Side-chain choices in a minibinder against a SpoVT-AbrB domain-containing protein

The target is a SpoVT-AbrB domain-containing protein from Eubacteriales, possibly a single domain of it. Its site combines strands, lysine-rich loops and helical surface.

Target sequence: MPQMNKGGKFIFGKSLIRTDGTLRIPPQAMEEYHIADEGKVYLFTGSKITGGFCVTRKGLLHPSKLGHILDDTPPLLDYSAGSGEFIKYKGRSYCWVEISQEGQILLTKKMMDFLKVRPGMELLSIRSSDIAFTMGAKGPLLEKAENYDGEIPLF

Starting 75-residue minibinder: PKTEVEKVDDLSLEFLKKAQKIVKKLKKKGKTKAAARLQNHIESVAAASFDLDLKAAPVKKRLDKILKEFGKLAN

A model of the two together, with the target as the first chain:
Amino acid sequence: MPQMNKGGKFIFGKSLIRTDGTLRIPPQAMEEYHIADEGKVYLFTGSKITGGFCVTRKGLLHPSKLGHILDDTPPLLDYSAGSGEFIKYKGRSYCWVEISQEGQILLTKKMMDFLKVRPGMELLSIRSSDIAFTMGAKGPLLEKAENYDGEIPLF
Amino acid sequence: PKTEVEKVDDLSLEFLKKAQKIVKKLKKKGKTKAAARLQNHIESVAAASFDLDLKAAPVKKRLDKILKEFGKLAN
Repeated sequence: MPQMNKGGKFIFGKSLIRTDGTLRIPPQAMEEYHIADEGKVYLFTGSKITGGFCVTRKGLLHPSKLGHILDDTPPLLDYSAGSGEFIKYKGRSYCWVEISQEGQILLTKKMMDFLKVRPGMELLSIRSSDIAFTMGAKGPLLEKAENYDGEIPLF
Repeated sequence: PKTEVEKVDDLSLEFLKKAQKIVKKLKKKGKTKAAARLQNHIESVAAASFDLDLKAAPVKKRLDKILKEFGKLAN
């Protein structure tokens, strides 16, 4: 997978939002983060630069220095919040959803409206940190990827 | 009141808009090396937008220095 930026982020691929709202996480991101291991993931709103959303899981997020997000939002910590229902916390909004063993998640219409994404969009999957990757919907990194002469796998 | 995360987002977006205009000016003046350097900064700021630990004051200081340097080169 290409490294698009000097000293920067690895691109796992692109993911198509299908007409039924399903989205497949690229296999390399699944392998690197073990993202399907818990059957559930957290999604949180992307920055104003990248749009879209970021993905993590409890076993990565909770023991990290960002674990306070879950400690301060108990309905996310124990999954008692409704799946796909966003809770705002210190400048981002967080929800949980189920993930299949094959890395598929469902974005409901309400979730897509909130995240400002739509079926047919190709999100750019980017290594963001040790604990999260981004599904970017816009911005300079996506534009660079779209102008890249090589291949970026589409899932 | 805005959180540090929201402040950093606002600063980064403002930087992106201003820096992209400067890149265009540098290219029109044939300053392709300077334009490429600023483009690298734009991409680094976009990559840093994933970091929820950043604080607004240090970010603003760094971004203002970049805009000042390349703004001068584009004059």

All structures and binding effects here are computed, not measured. Each mutant is built on and compared with the template, meaning the best design so far. Residues belong to the binder unless marked as the target's.

1. S44->A/L52->G is predicted to be beneficial and becomes the template. A44 in helix 2 only grazes target K9, while glycine in the following loop gives up leucine's packing against target F44, L66 and R92. T3 and D9 gain hydrogen bonds to the target backbone, which may compensate, but neither mutation can be credited alone.

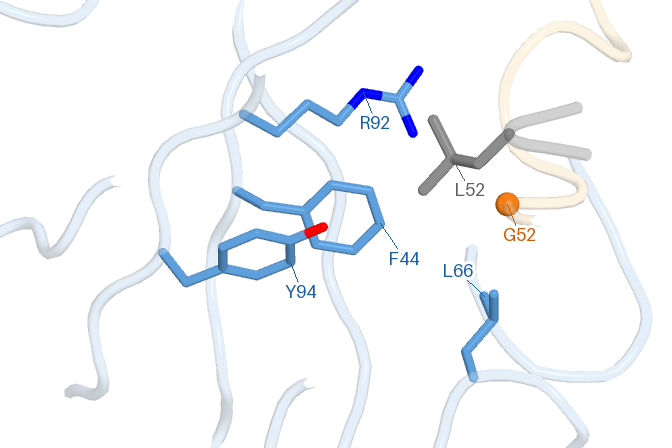
L52->G beside target F44, L66, R92 and Y94, with the old side chain gray, the new residue orange and target residues blue. Throughout, dashed lines are the polar contacts of just the one model drawn; the discussion ignores those that don't recur across predictions.

2. E43->K is expected to reduce affinity sharply. This helix 2 glutamate forms a salt bridge with target K144 and lies against target K9 and L141. Lysine keeps only a faint touch on the leucine, and its positive charge probably suits the neighboring lysines poorly.

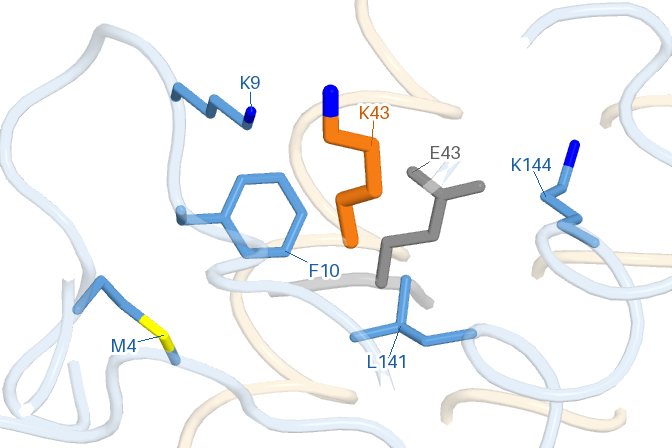
E43->K with target K9, L141 and K144.

3. F50->K/D53->W is predicted to be strongly deleterious. Loop position 50 loses its packing on target F44 and R92, and the binder adopts a different pose, with W53 against target E32, Y33 and D130. Either mutation could drive the move.

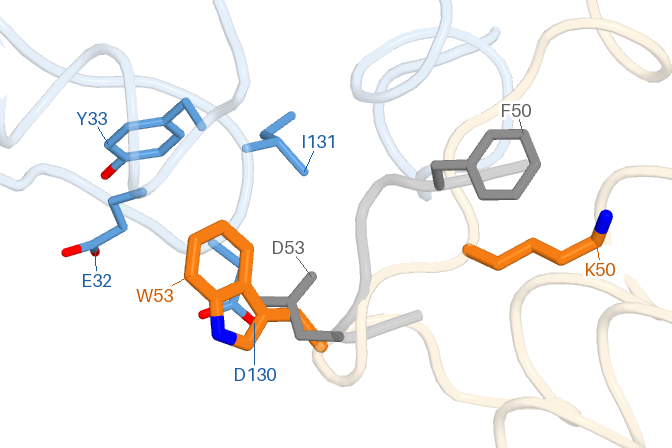
F50->K/D53->W near target E32, Y33 and D130, with the old binder laid onto the new pose.

4. E6->H is expected to be a weaker binder. Glutamate in helix 1 rests against target G91, which histidine hardly reaches. T3 also loses its hydrogen bond to the backbone of target K90, suggesting a looser hold on that loop.

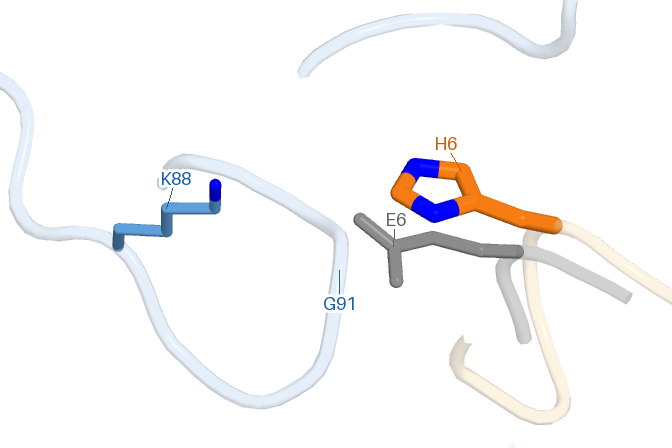
E6->H with target K88 and G91.

5. F50->R is predicted to be deleterious. Arginine gains a hydrogen bond to target Y94, but loses the packing on target F44 and brings a positive charge close to target R92. Repulsion is a plausible part of the cost.

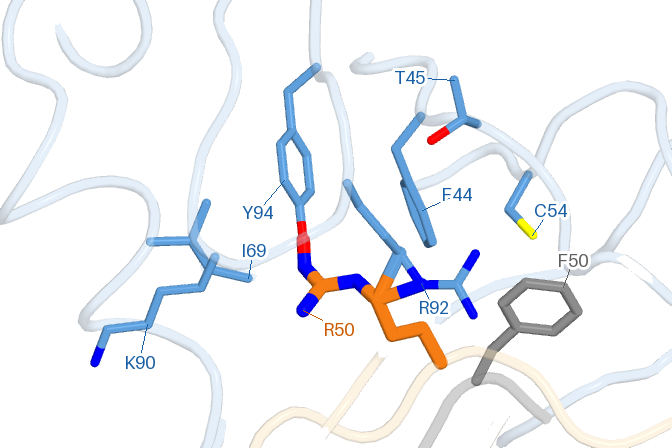
F50->R among target F44, R92 and Y94.

6. L16->M/F50->A is predicted to be neutral, so the template stays. M16 in helix 1 keeps contact with target I49 but not P140. A50 makes a backbone hydrogen bond to target R92, and S49 gains a hydrogen bond to target S47. These gains may offset removal of the aromatic ring.

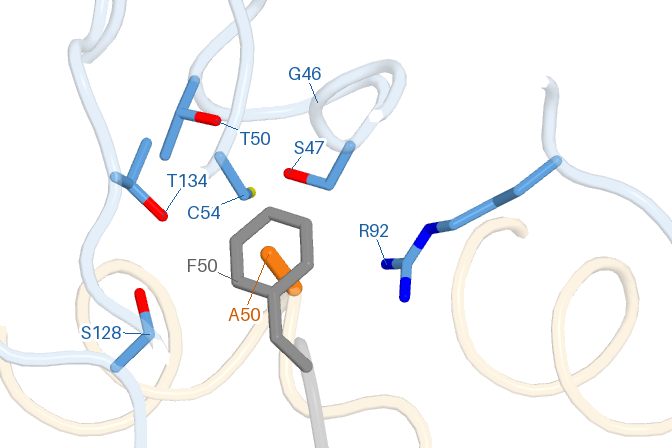
F50->A with target S47, T50 and R92.

7. F50->N is expected to enhance affinity and is carried forward. In place of phenylalanine's packing, asparagine hydrogen-bonds to target T50, R92, T134 and the backbone of target S47, while resting against target C54. S49 also engages target S47 and I49. A compact amide that both donates and accepts hydrogen bonds seems well matched to this polar pocket.

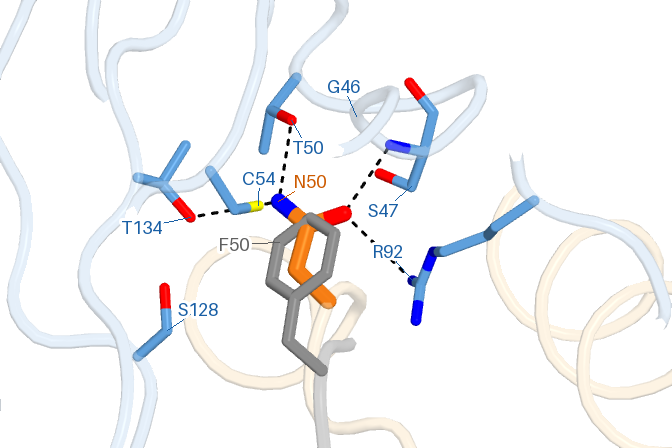
F50->N among target S47, T50, C54, R92 and T134.

8. E43->D/N50->I/G52->Y is expected to be a much weaker binder. D43 keeps the salt bridge to target K144 but loses contact with target L141. I50 and Y52 both lie against target F44, yet isoleucine cannot make asparagine's side-chain hydrogen bonds. That loss is a likely contributor, though it is not isolated here.

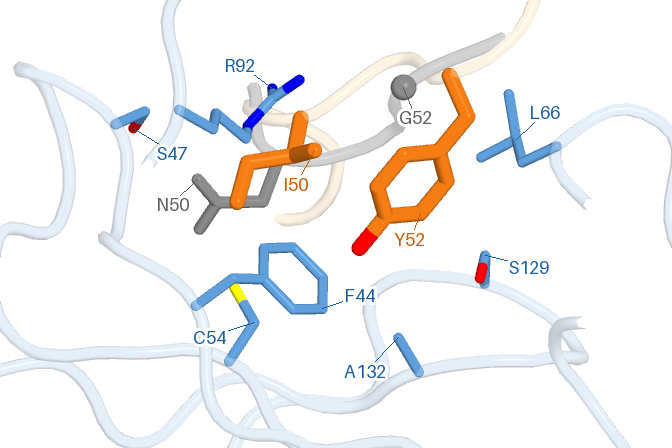
N50->I/G52->Y with target F44, C54, L66 and S129.

9. E6->P/E43->Y/S49->A is predicted to be highly deleterious. The pose shifts, P6 and A49 have no lasting target contacts, and Y43 trades the salt bridge for packing on target A145. Proline may also disturb helix 1, so several causes are plausible.

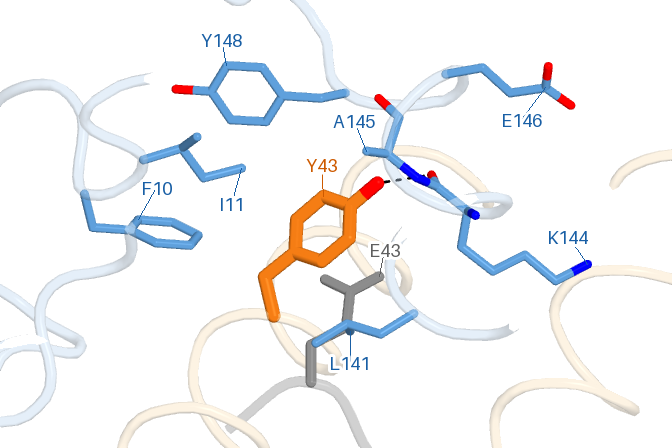
E43->Y near target L141, K144 and A145.

10. D9->S/A44->W is expected to reduce affinity. Serine in helix 1 retains the hydrogen bond to the backbone of target K48 but loses aspartate's packing on target S47 and K48. W44, like alanine before it, finds no steady partner, so its bulk appears to add nothing to the interface.

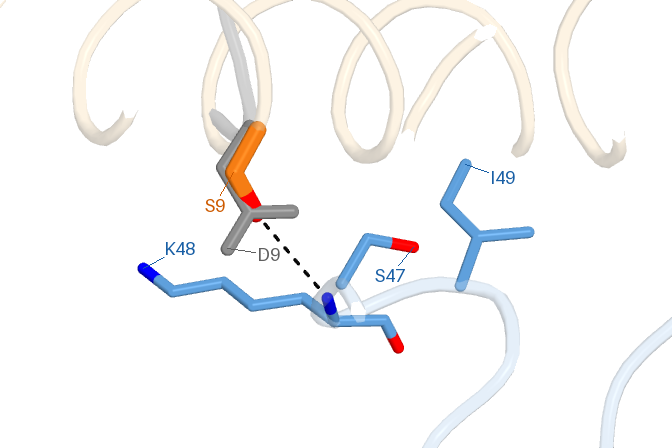
D9->S beside target S47, K48 and I49.

11. T3->W/D9->Y/L13->M is predicted to be deleterious. W3 near the N-terminus and M13 in helix 1 add packing, and Y9 hydrogen-bonds to target R92. However, the hydrogen bonds from T3 and D9 to the backbone of target K90 and K48 disappear, and these may be worth more than the new contacts.

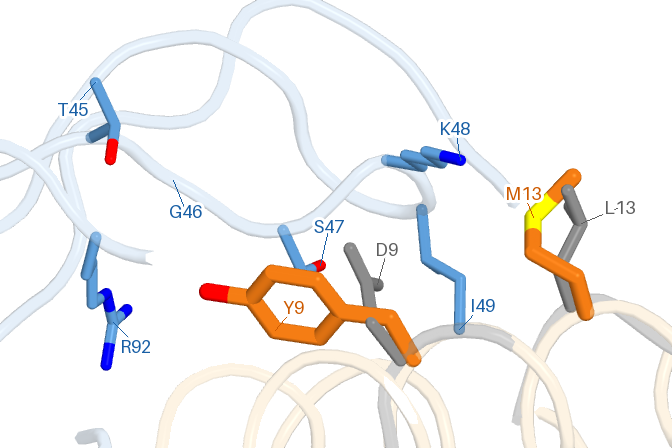
D9->Y/L13->M with target S47, K48, I49 and R92.

12. L13->I/N50->Y is expected to reduce affinity greatly. I13 meets target K48 as leucine does, but Y50 loses the hydrogen-bond network and only brushes target F44 and R92 in a shifted pose. Tyrosine is probably too large to sit as asparagine does.

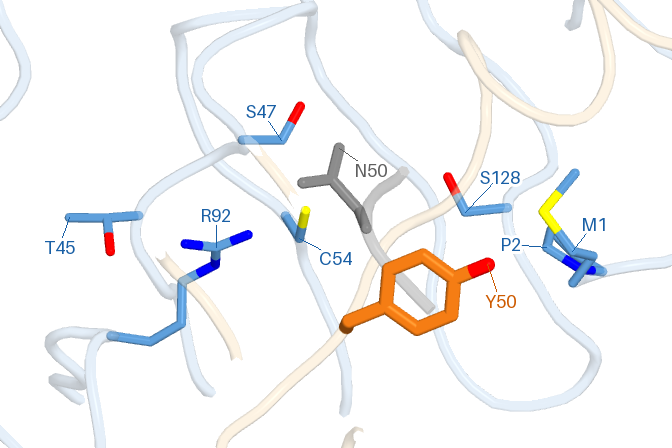
N50->Y near target S47, C54 and R92.

13. L13->A/L16->V/G52->L is expected to be a stronger binder and becomes the template. The smaller helix 1 residues still touch target K48 and I49, although V16 does not reach target P140. Restored L52 nestles against target F44, L66, R92 and Y94. Covering this largely hydrophobic patch may help, but mutant 1 improves while removing the same leucine, so the accompanying mutations or the background may matter.

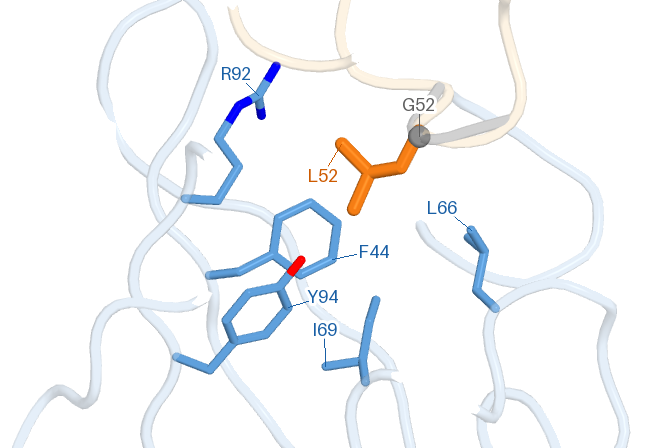
G52->L among target F44, L66, R92 and Y94.

14. E6->S/D53->M is predicted to be neutral and is not kept. Serine loses most of the contact with target G91, while loop residue 53 moves from target K65 to target L66 and I131. The effects could be small or could cancel.

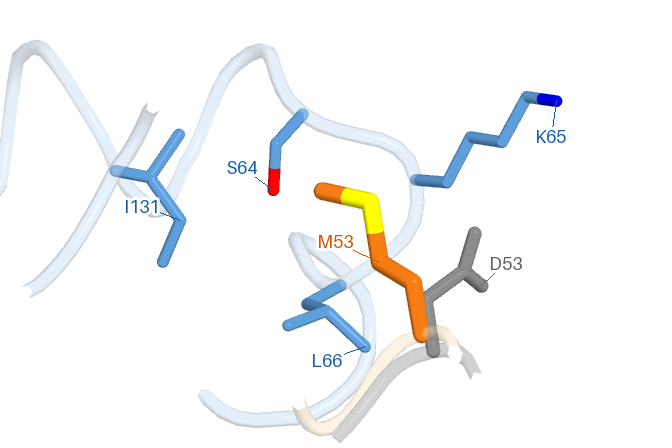
D53->M with target K65, L66 and I131.

15. D9->R/D10->H/N50->H is predicted to be severely deleterious. No reliable pose emerges, so new contacts cannot explain the result. The mutations replace the asparagine and two acids beside target K48, including its salt-bridge partner D10, and any of these losses could contribute.

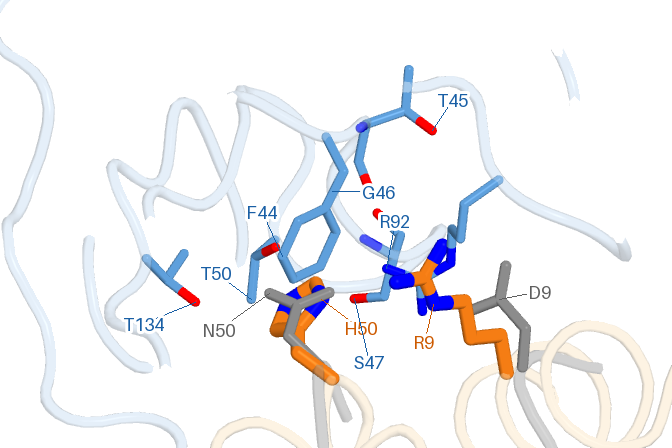
N50->H and D9->R near target S47, T50, R92 and T134, with the mutant laid onto the template's pose.

16. Q20->W/V45->F/A47->Q is expected to be a weaker binder. Position 20 in helix 1 still only skims target P140. In helix 2, F45 packs against target I49, and Q47 adds hydrogen bonds to the backbone of target K9 and R127. D53 loses contact with target K65, but otherwise the contacts offer little explanation for the decline.

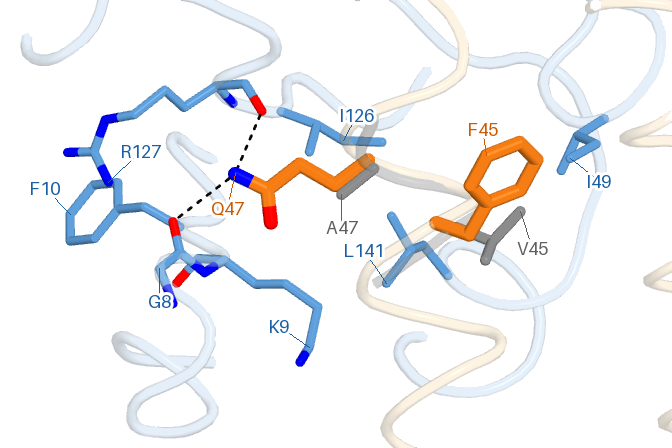
A47->Q and V45->F with target K9, I49, I126 and R127.

17. E6->D/S49->Q is expected to reduce affinity. Glutamine at the end of helix 2 preserves serine's contacts with target S47, I49 and R92. The shorter D6 scarcely reaches target G91, and T3 loses its bond to target K90. This resembles mutant 4, although a cost from Q49 cannot be excluded.

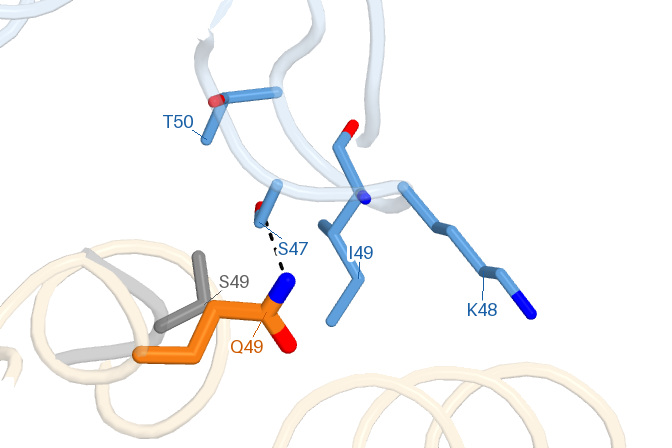
S49->Q beside target S47 and I49.

The best design overall is mutant 13, expected to be a much stronger binder than the start, with a confidently predicted interface. Its net mutations are L13->A/L16->V/S44->A/F50->N, with position 52 back at leucine.

Final sequence: PKTEVEKVDDLSAEFVKKAQKIVKKLKKKGKTKAAARLQNHIEAVAAASNDLDLKAAPVKKRLDKILKEFGKLAN

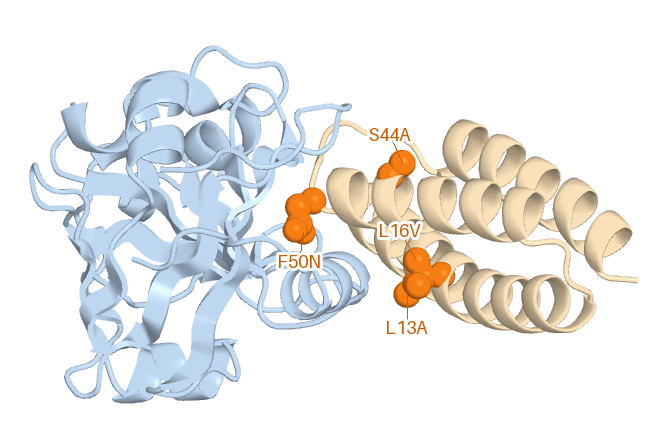
The final complex, with the target pale blue, the binder pale orange and side chains that differ from the start as orange spheres.

The predictions most clearly favor asparagine at 50, hydrogen-bonded to target S47, T50, R92 and T134, and glutamate at 43, paired with target K144. Single mutations support both, and also favor glutamate over histidine at 6. Combined mutations give less direct support for T3 and D9 as hydrogen-bond partners of the target backbone, D10 opposite target K48, a small polar S49, and leucine at 52 over target F44 and L66. Small nonpolar residues appear sufficient at 13 and 16.

The predictions disfavor positive charge at 43 or 50, and every mutant that replaces N50 or D9 fares worse, though always alongside other changes. Avoid trading these polar contacts for bulk, since extra packing does not reliably raise predicted affinity on this surface.